The surface this binder covers on its target, a ketosteroid isomerase-related protein from Hyphomicrobiales, spans one face of a helix, several strands bearing aromatic side chains, and loops that include a proline-rich tail. The binder is a 77-residue miniprotein that meets it mainly with two helices.

Target sequence: MQARDTAEVIRRFNQALEEHNPAIFEDLVAPDCVMESIQPAPNGTRYEGYDVNLTFWQAMAADRVNLFEVEDIFVMGDRANIRWRFHFGDDGSVRGVSLIRVRDGRIVEALAYAKIPGQSAPLPK

Starting binder: SRPLNEAELKEYLRGAKWVIAQSKAAIRAWGKMVRKYKGRDKKKYKESLANYNMFQETLADGQARLAELLRRLAALQ

All structures and binding effects here come from computation, not experiment. Each variant carries mutations in the binder and is compared with the template, the best design so far, which stays the same unless a replacement is stated.

## Positions 12 and 25

Do Y12→F and A25→Q help or harm binding? Both sit in the binder's first helix, where Y12 touches target L123 and P124, and A25 touches target F56 and M60.

Result: They harm predicted binding. F12 loses P124, while Q25 keeps both neighbours. Glutamine may be too large or polar for that greasy patch, though neither mutation is tested alone.

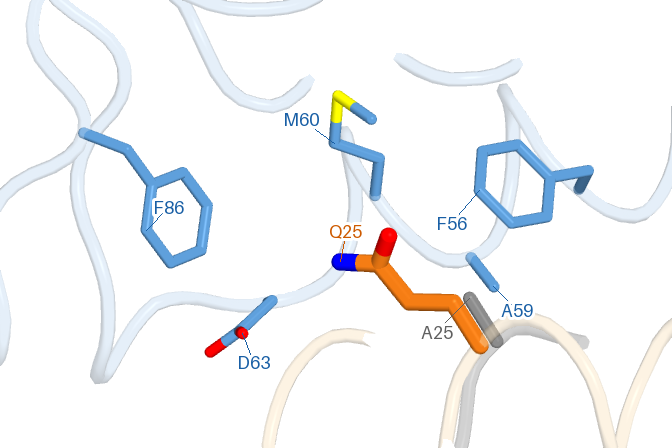
A25→Q near target F56, M60 and F86, with the old side chain gray, the new one orange and target residues blue. Here and below, any dashes link polar atoms that lie close in one sampled model; the text counts only contacts that most of the models share.

## Positions 51 and 55

Is binding lost with N51→G and F55→Q? In the second helix, N51 grazes target T45, and F55 rests against target Q39 and T45.

Result: Yes, predicted binding declines sharply. G51 has no lasting contact, and Q55 only skims target T45 and Y47. Lost aromatic packing and a helix loosened by glycine could both contribute.

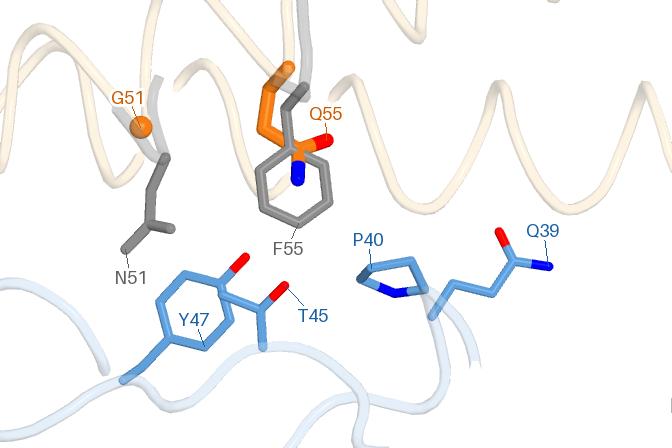
F55→Q and N51→G with target Q39, P40, T45 and Y47.

## Positions 21 and 33

Is the variant with A21→Q and M33→E a stronger binder than the template? In the first helix, A21 touches target F86, and M33 touches target D51 and V52.

Result: No, it is predicted to be weaker. Q21 adds a hydrogen bond to target D63, but E33 puts a negative charge beside target D51, and repulsion may outweigh the gain.

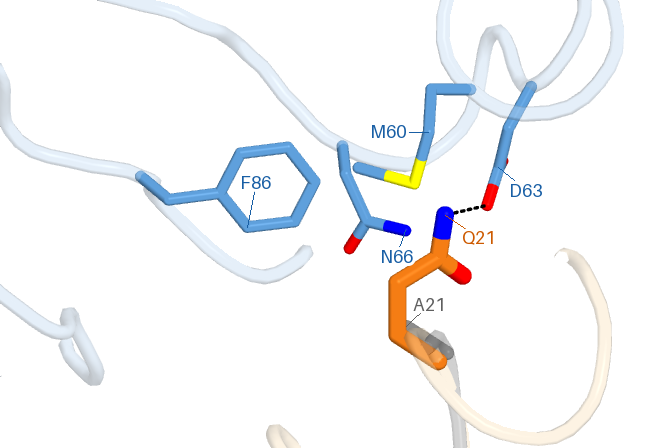
A21→Q with target M60, D63, N66 and F86.

## Positions 30 and 68

Could W30→R and E68→Y give a tighter hold? W30 lies against target T45, Y47 and V52 and hydrogen-bonds to Y47; E68, in the second helix, touches target L123.

Result: No, the modelled hold is looser. R30 hydrogen-bonds to target T45 and the R46 backbone but loses V52. Y68 meets target P124, while binder L4 and Y12 lose their tail contacts. Either disturbance could be responsible.

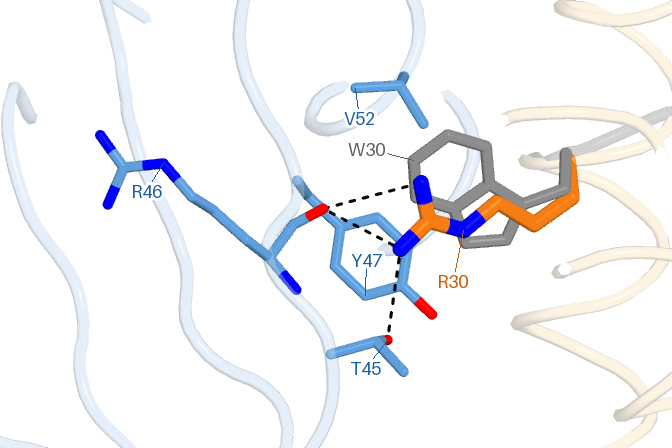
W30→R with target T45, R46, Y47 and V52.

## Position 33

What is the effect of M33→L? The methionine reaches D51 and V52 on the target's helix.

Result: Unfavourable: predicted binding suffers. L33 keeps only V52, suggesting that a branched side chain lacks methionine's useful reach.

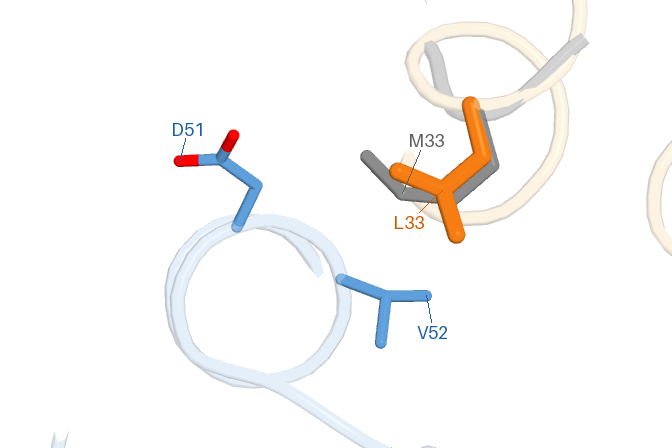
M33→L with target D51 and V52.

## Position 29

Is A29→F predicted to improve on the template? This first-helix alanine faces target T55 and F56.

Result: No, it is a large predicted step backward. F29 adds target Y47 and V52, but binder R14 loses target F88 and G92, and binder K17 loses its salt bridge to target D90. The ring probably levers the helix out of place.

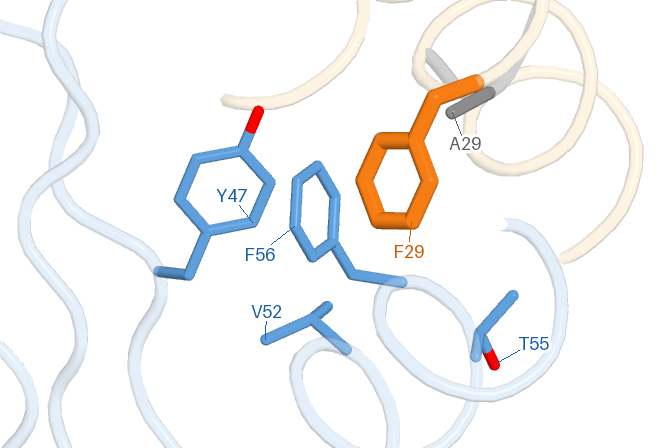
A29→F with target Y47, V52, T55 and F56, the old binder overlaid on the new pose.

## Positions 19 and 29

Do V19→N and A29→T help or harm? V19 brushes target Q39, and A29 sits against target T55 and F56.

Result: They harm computed binding. N19 makes a backbone hydrogen bond with Q39 and T29 adds target Y47 and V52, yet binder A25 loses target M60 and binder W30 loses target T45. Crowding at 29 is again plausible, though not isolated.

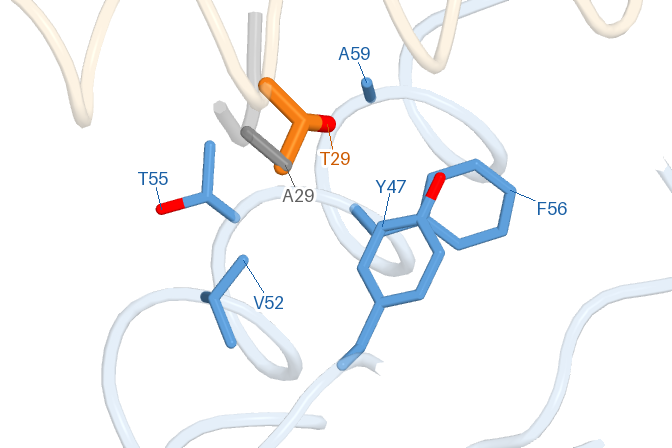
A29→T with target Y47, V52, T55, F56 and A59.

## Position 21

Is binding lost with A21→V? The alanine touches F86 on a target strand.

Result: No, predicted binding is gained. V21 reaches target M60 as well as F86, probably filling spare hydrophobic space. This variant becomes the template.

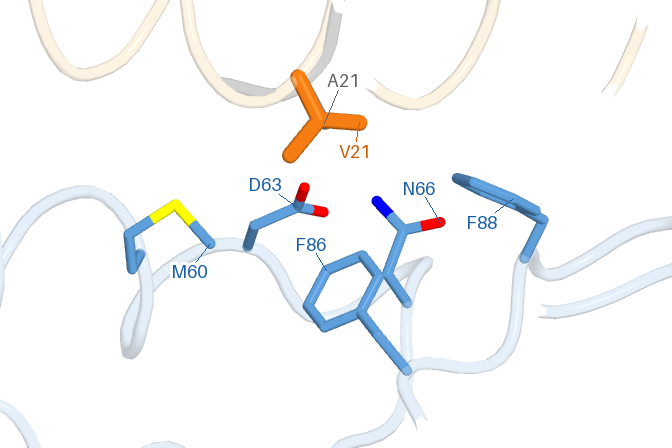
A21→V with target M60, F86 and F88.

## Positions 21 and 55

Is the variant with V21→I and F55→L a stronger binder? V21 contacts target M60 and F86, while F55 covers target Q39, P40 and T45.

Result: No, it is predicted to be much weaker. I21 adds target F88, but L55 only grazes P40 and T45. Overfilling one site and underfilling the other may both matter.

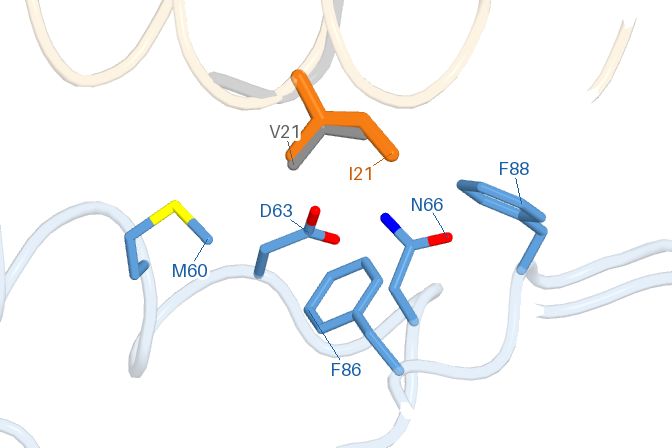
V21→I with target M60, F86 and F88.

## Position 3

Could P3→F tighten the hold? P3, in the binder's opening loop, hardly reaches target K125.

Result: No, the modelled hold stays similar. F3 finds no stable partner, so this position appears peripheral.

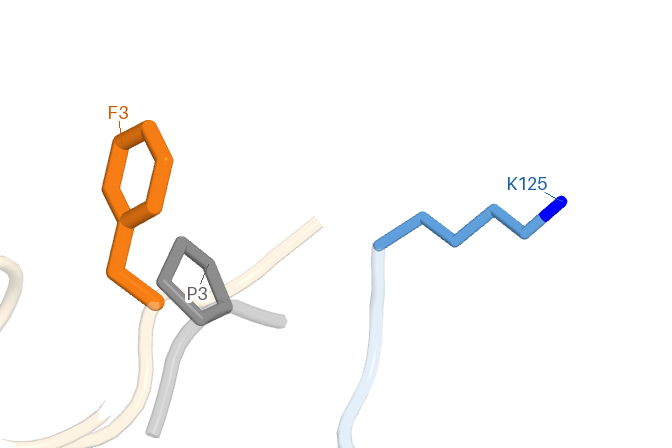
P3→F with target K125.

## Positions 12 and 30

How do Y12→L and W30→F affect binding? Y12 touches target L123 and P124; W30 covers target T45, Y47 and V52 and hydrogen-bonds to Y47.

Result: Neutral: predicted binding is unaltered. L12 trades its contacts for a backbone hydrogen bond with target Q119. F30 keeps its packing without the bond to Y47, suggesting that the ring matters more.

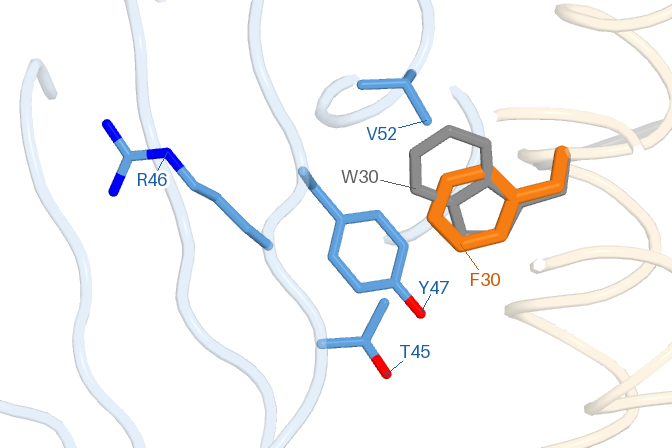
W30→F with target T45, R46, Y47 and V52.

## Position 30

Is W30→Y expected to be an improvement? It replaces the large ring lying over target T45, Y47 and V52.

Result: No, the predictions are roughly equal. Y30 retains Y47 and V52 and hydrogen-bonds to the target's R46 backbone. Different aromatic rings seem to serve here.

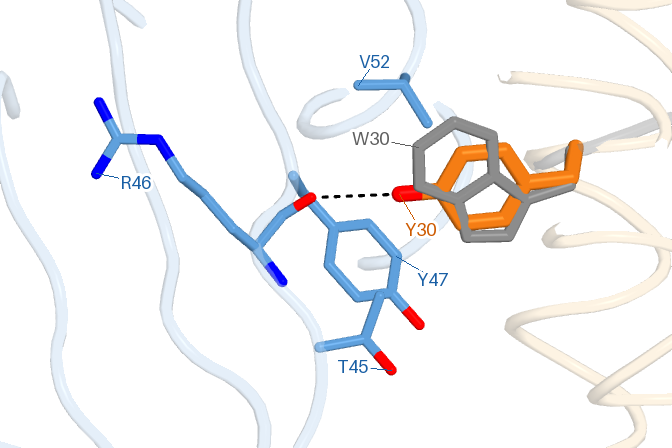
W30→Y with target T45, R46, Y47 and V52.

## Position 55

Does F55→L alone help or harm? The phenylalanine spans target Q39, P40 and T45.

Result: It harms predicted binding. Leucine only skims those residues, probably lacking the ring's breadth. The larger loss when it is paired with V21→I suggests that isoleucine carries its own cost.

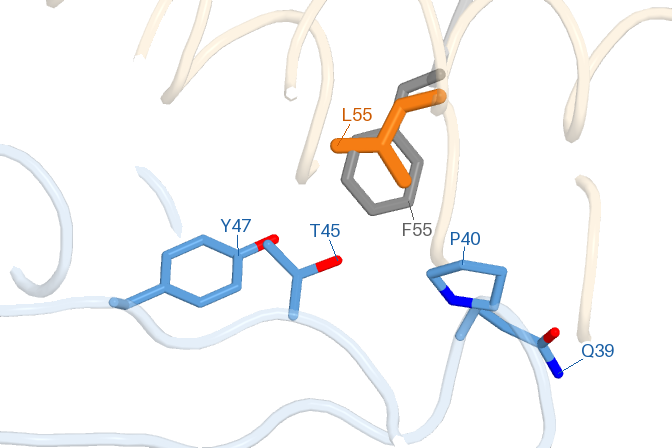
F55→L with target Q39, P40, T45 and Y47.

## Positions 51 and 65

Is binding lost with N51→W and R65→A? In the second helix, N51 brushes target T45 and R65 lies along target L123.

Result: Yes, computed binding declines. W51 settles against target P40 and T45, but A65 scarcely reaches L123, and binder L4 loses target P124. Poorer tail packing or the bulky tryptophan could explain it.

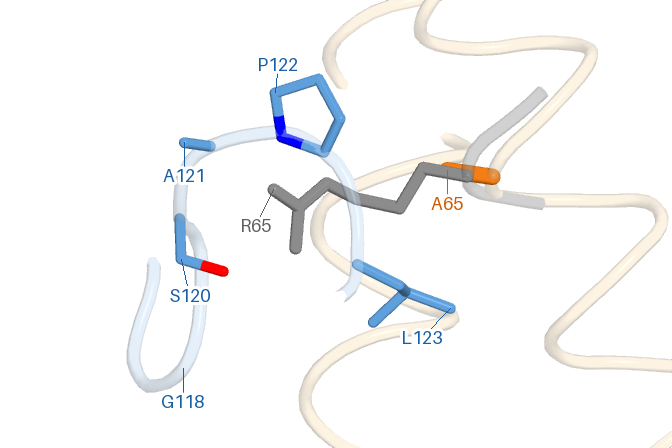
R65→A with target A121, P122 and L123.

## Position 65

Is the R65→M variant a stronger binder? The arginine's contact in the template is target L123.

Result: No, it is predicted to be equivalent. Methionine preserves that contact, suggesting that length matters more here than charge.

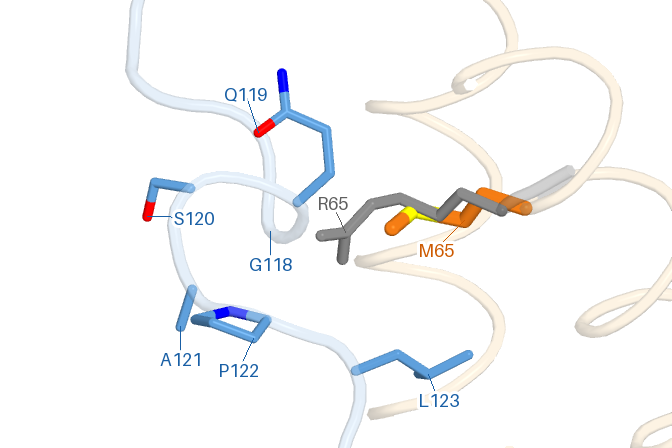
R65→M with target G118 through L123.

## Position 28

Could R28→I give a tighter hold? This first-helix arginine leans on target A59.

Result: Yes, the modelled hold is tighter. I28 also touches A59, and a compact nonpolar side chain may suit that methyl group better, though contacts shift elsewhere too. The template now carries V21 and I28.

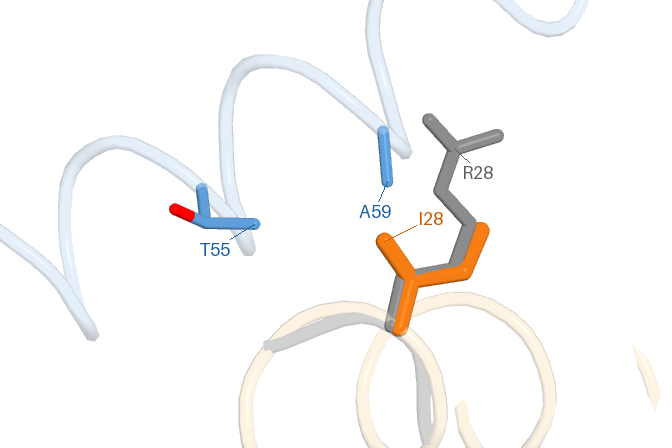
R28→I with target T55 and A59.

## Positions 22 and 66

What is the effect of Q22→E and L66→K? Q22, in the first helix, touches target Q39 and M60; L66, in the second, has no lasting target contact.

Result: Favourable: predicted binding improves. E22 hydrogen-bonds to target S37 and the backbone of I38 and Q39, while K66 forms a salt bridge with target D90. Carboxylates accept hydrogen bonds well and lysine complements aspartate, so either or both may help. Both join the template.

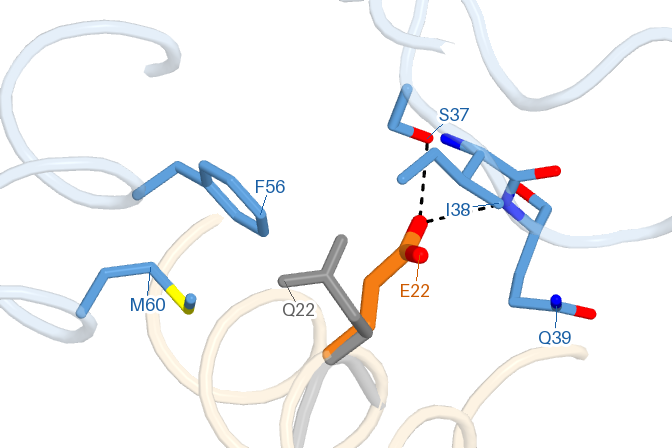
Q22→E with target S37, I38, Q39, F56 and M60.

## Position 15

Is G15→I predicted to improve on the template? This first-helix glycine lightly contacts target I116, P117 and Q119.

Result: No, the predictions are roughly equal. I15 rests on P117, but losses elsewhere, including binder W18's contact with target I116, may cancel the gain.

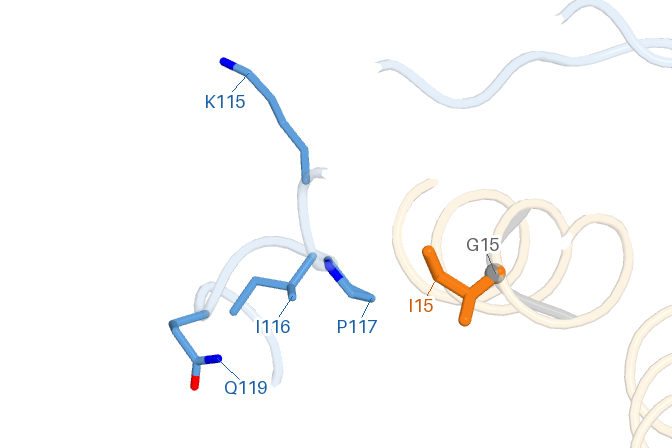
G15→I with target K115, I116, P117 and Q119.

## Position 54

Does M54→R help or harm? This second-helix methionine touches target P40.

Result: Neither, really, in the prediction. R54 keeps the contact, presumably through its hydrocarbon stem.

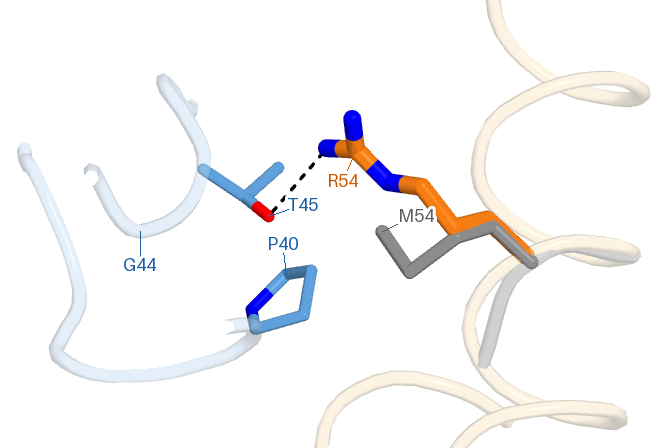
M54→R with target P40, G44 and T45.

## What does this target want from a binder?

The best design overall carries A21→V, Q22→E, R28→I and L66→K. It is predicted to bind far better than the start, with a confidently modelled interface.

Final binder: SRPLNEAELKEYLRGAKWVIVESKAAIIAWGKMVRKYKGRDKKKYKESLANYNMFQETLADGQARKAELLRRLAALQ

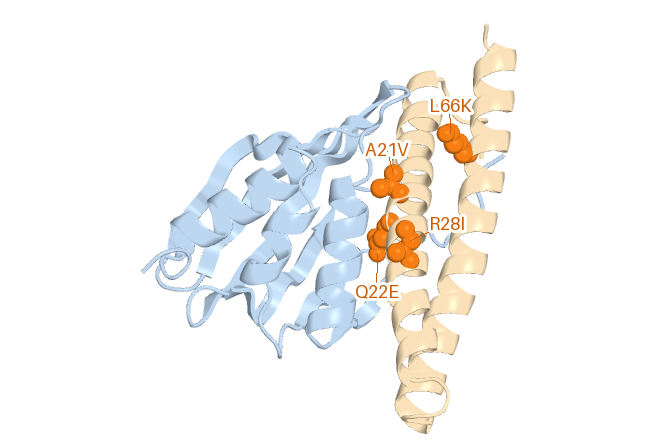
The final complex, with the target pale blue, the binder pale orange and side chains that differ from the start as orange spheres.

The binder's first helix carries most of the interface, with W18, never varied, lying among target I38, M60, W84, F86 and I116. Along this helix the predictions favour valine at 21, isoleucine at 28, an aromatic ring at 30, methionine at 33, and alanine at 29 and probably 25. In the second helix they favour phenylalanine at 55 and, less certainly, a long side chain at 65. Glutamate at 22 and lysine at 66 are favoured as a pair, engaging target S37 to Q39 and D90 respectively.

The predictions argue against bulk at binder position 29 and leucine at 33 or 55. Paired mutations also caution against an acid beside target D51, arginine at binder position 30 and anything larger than valine at 21. Added contacts seem useful only when the side chain fits the space available.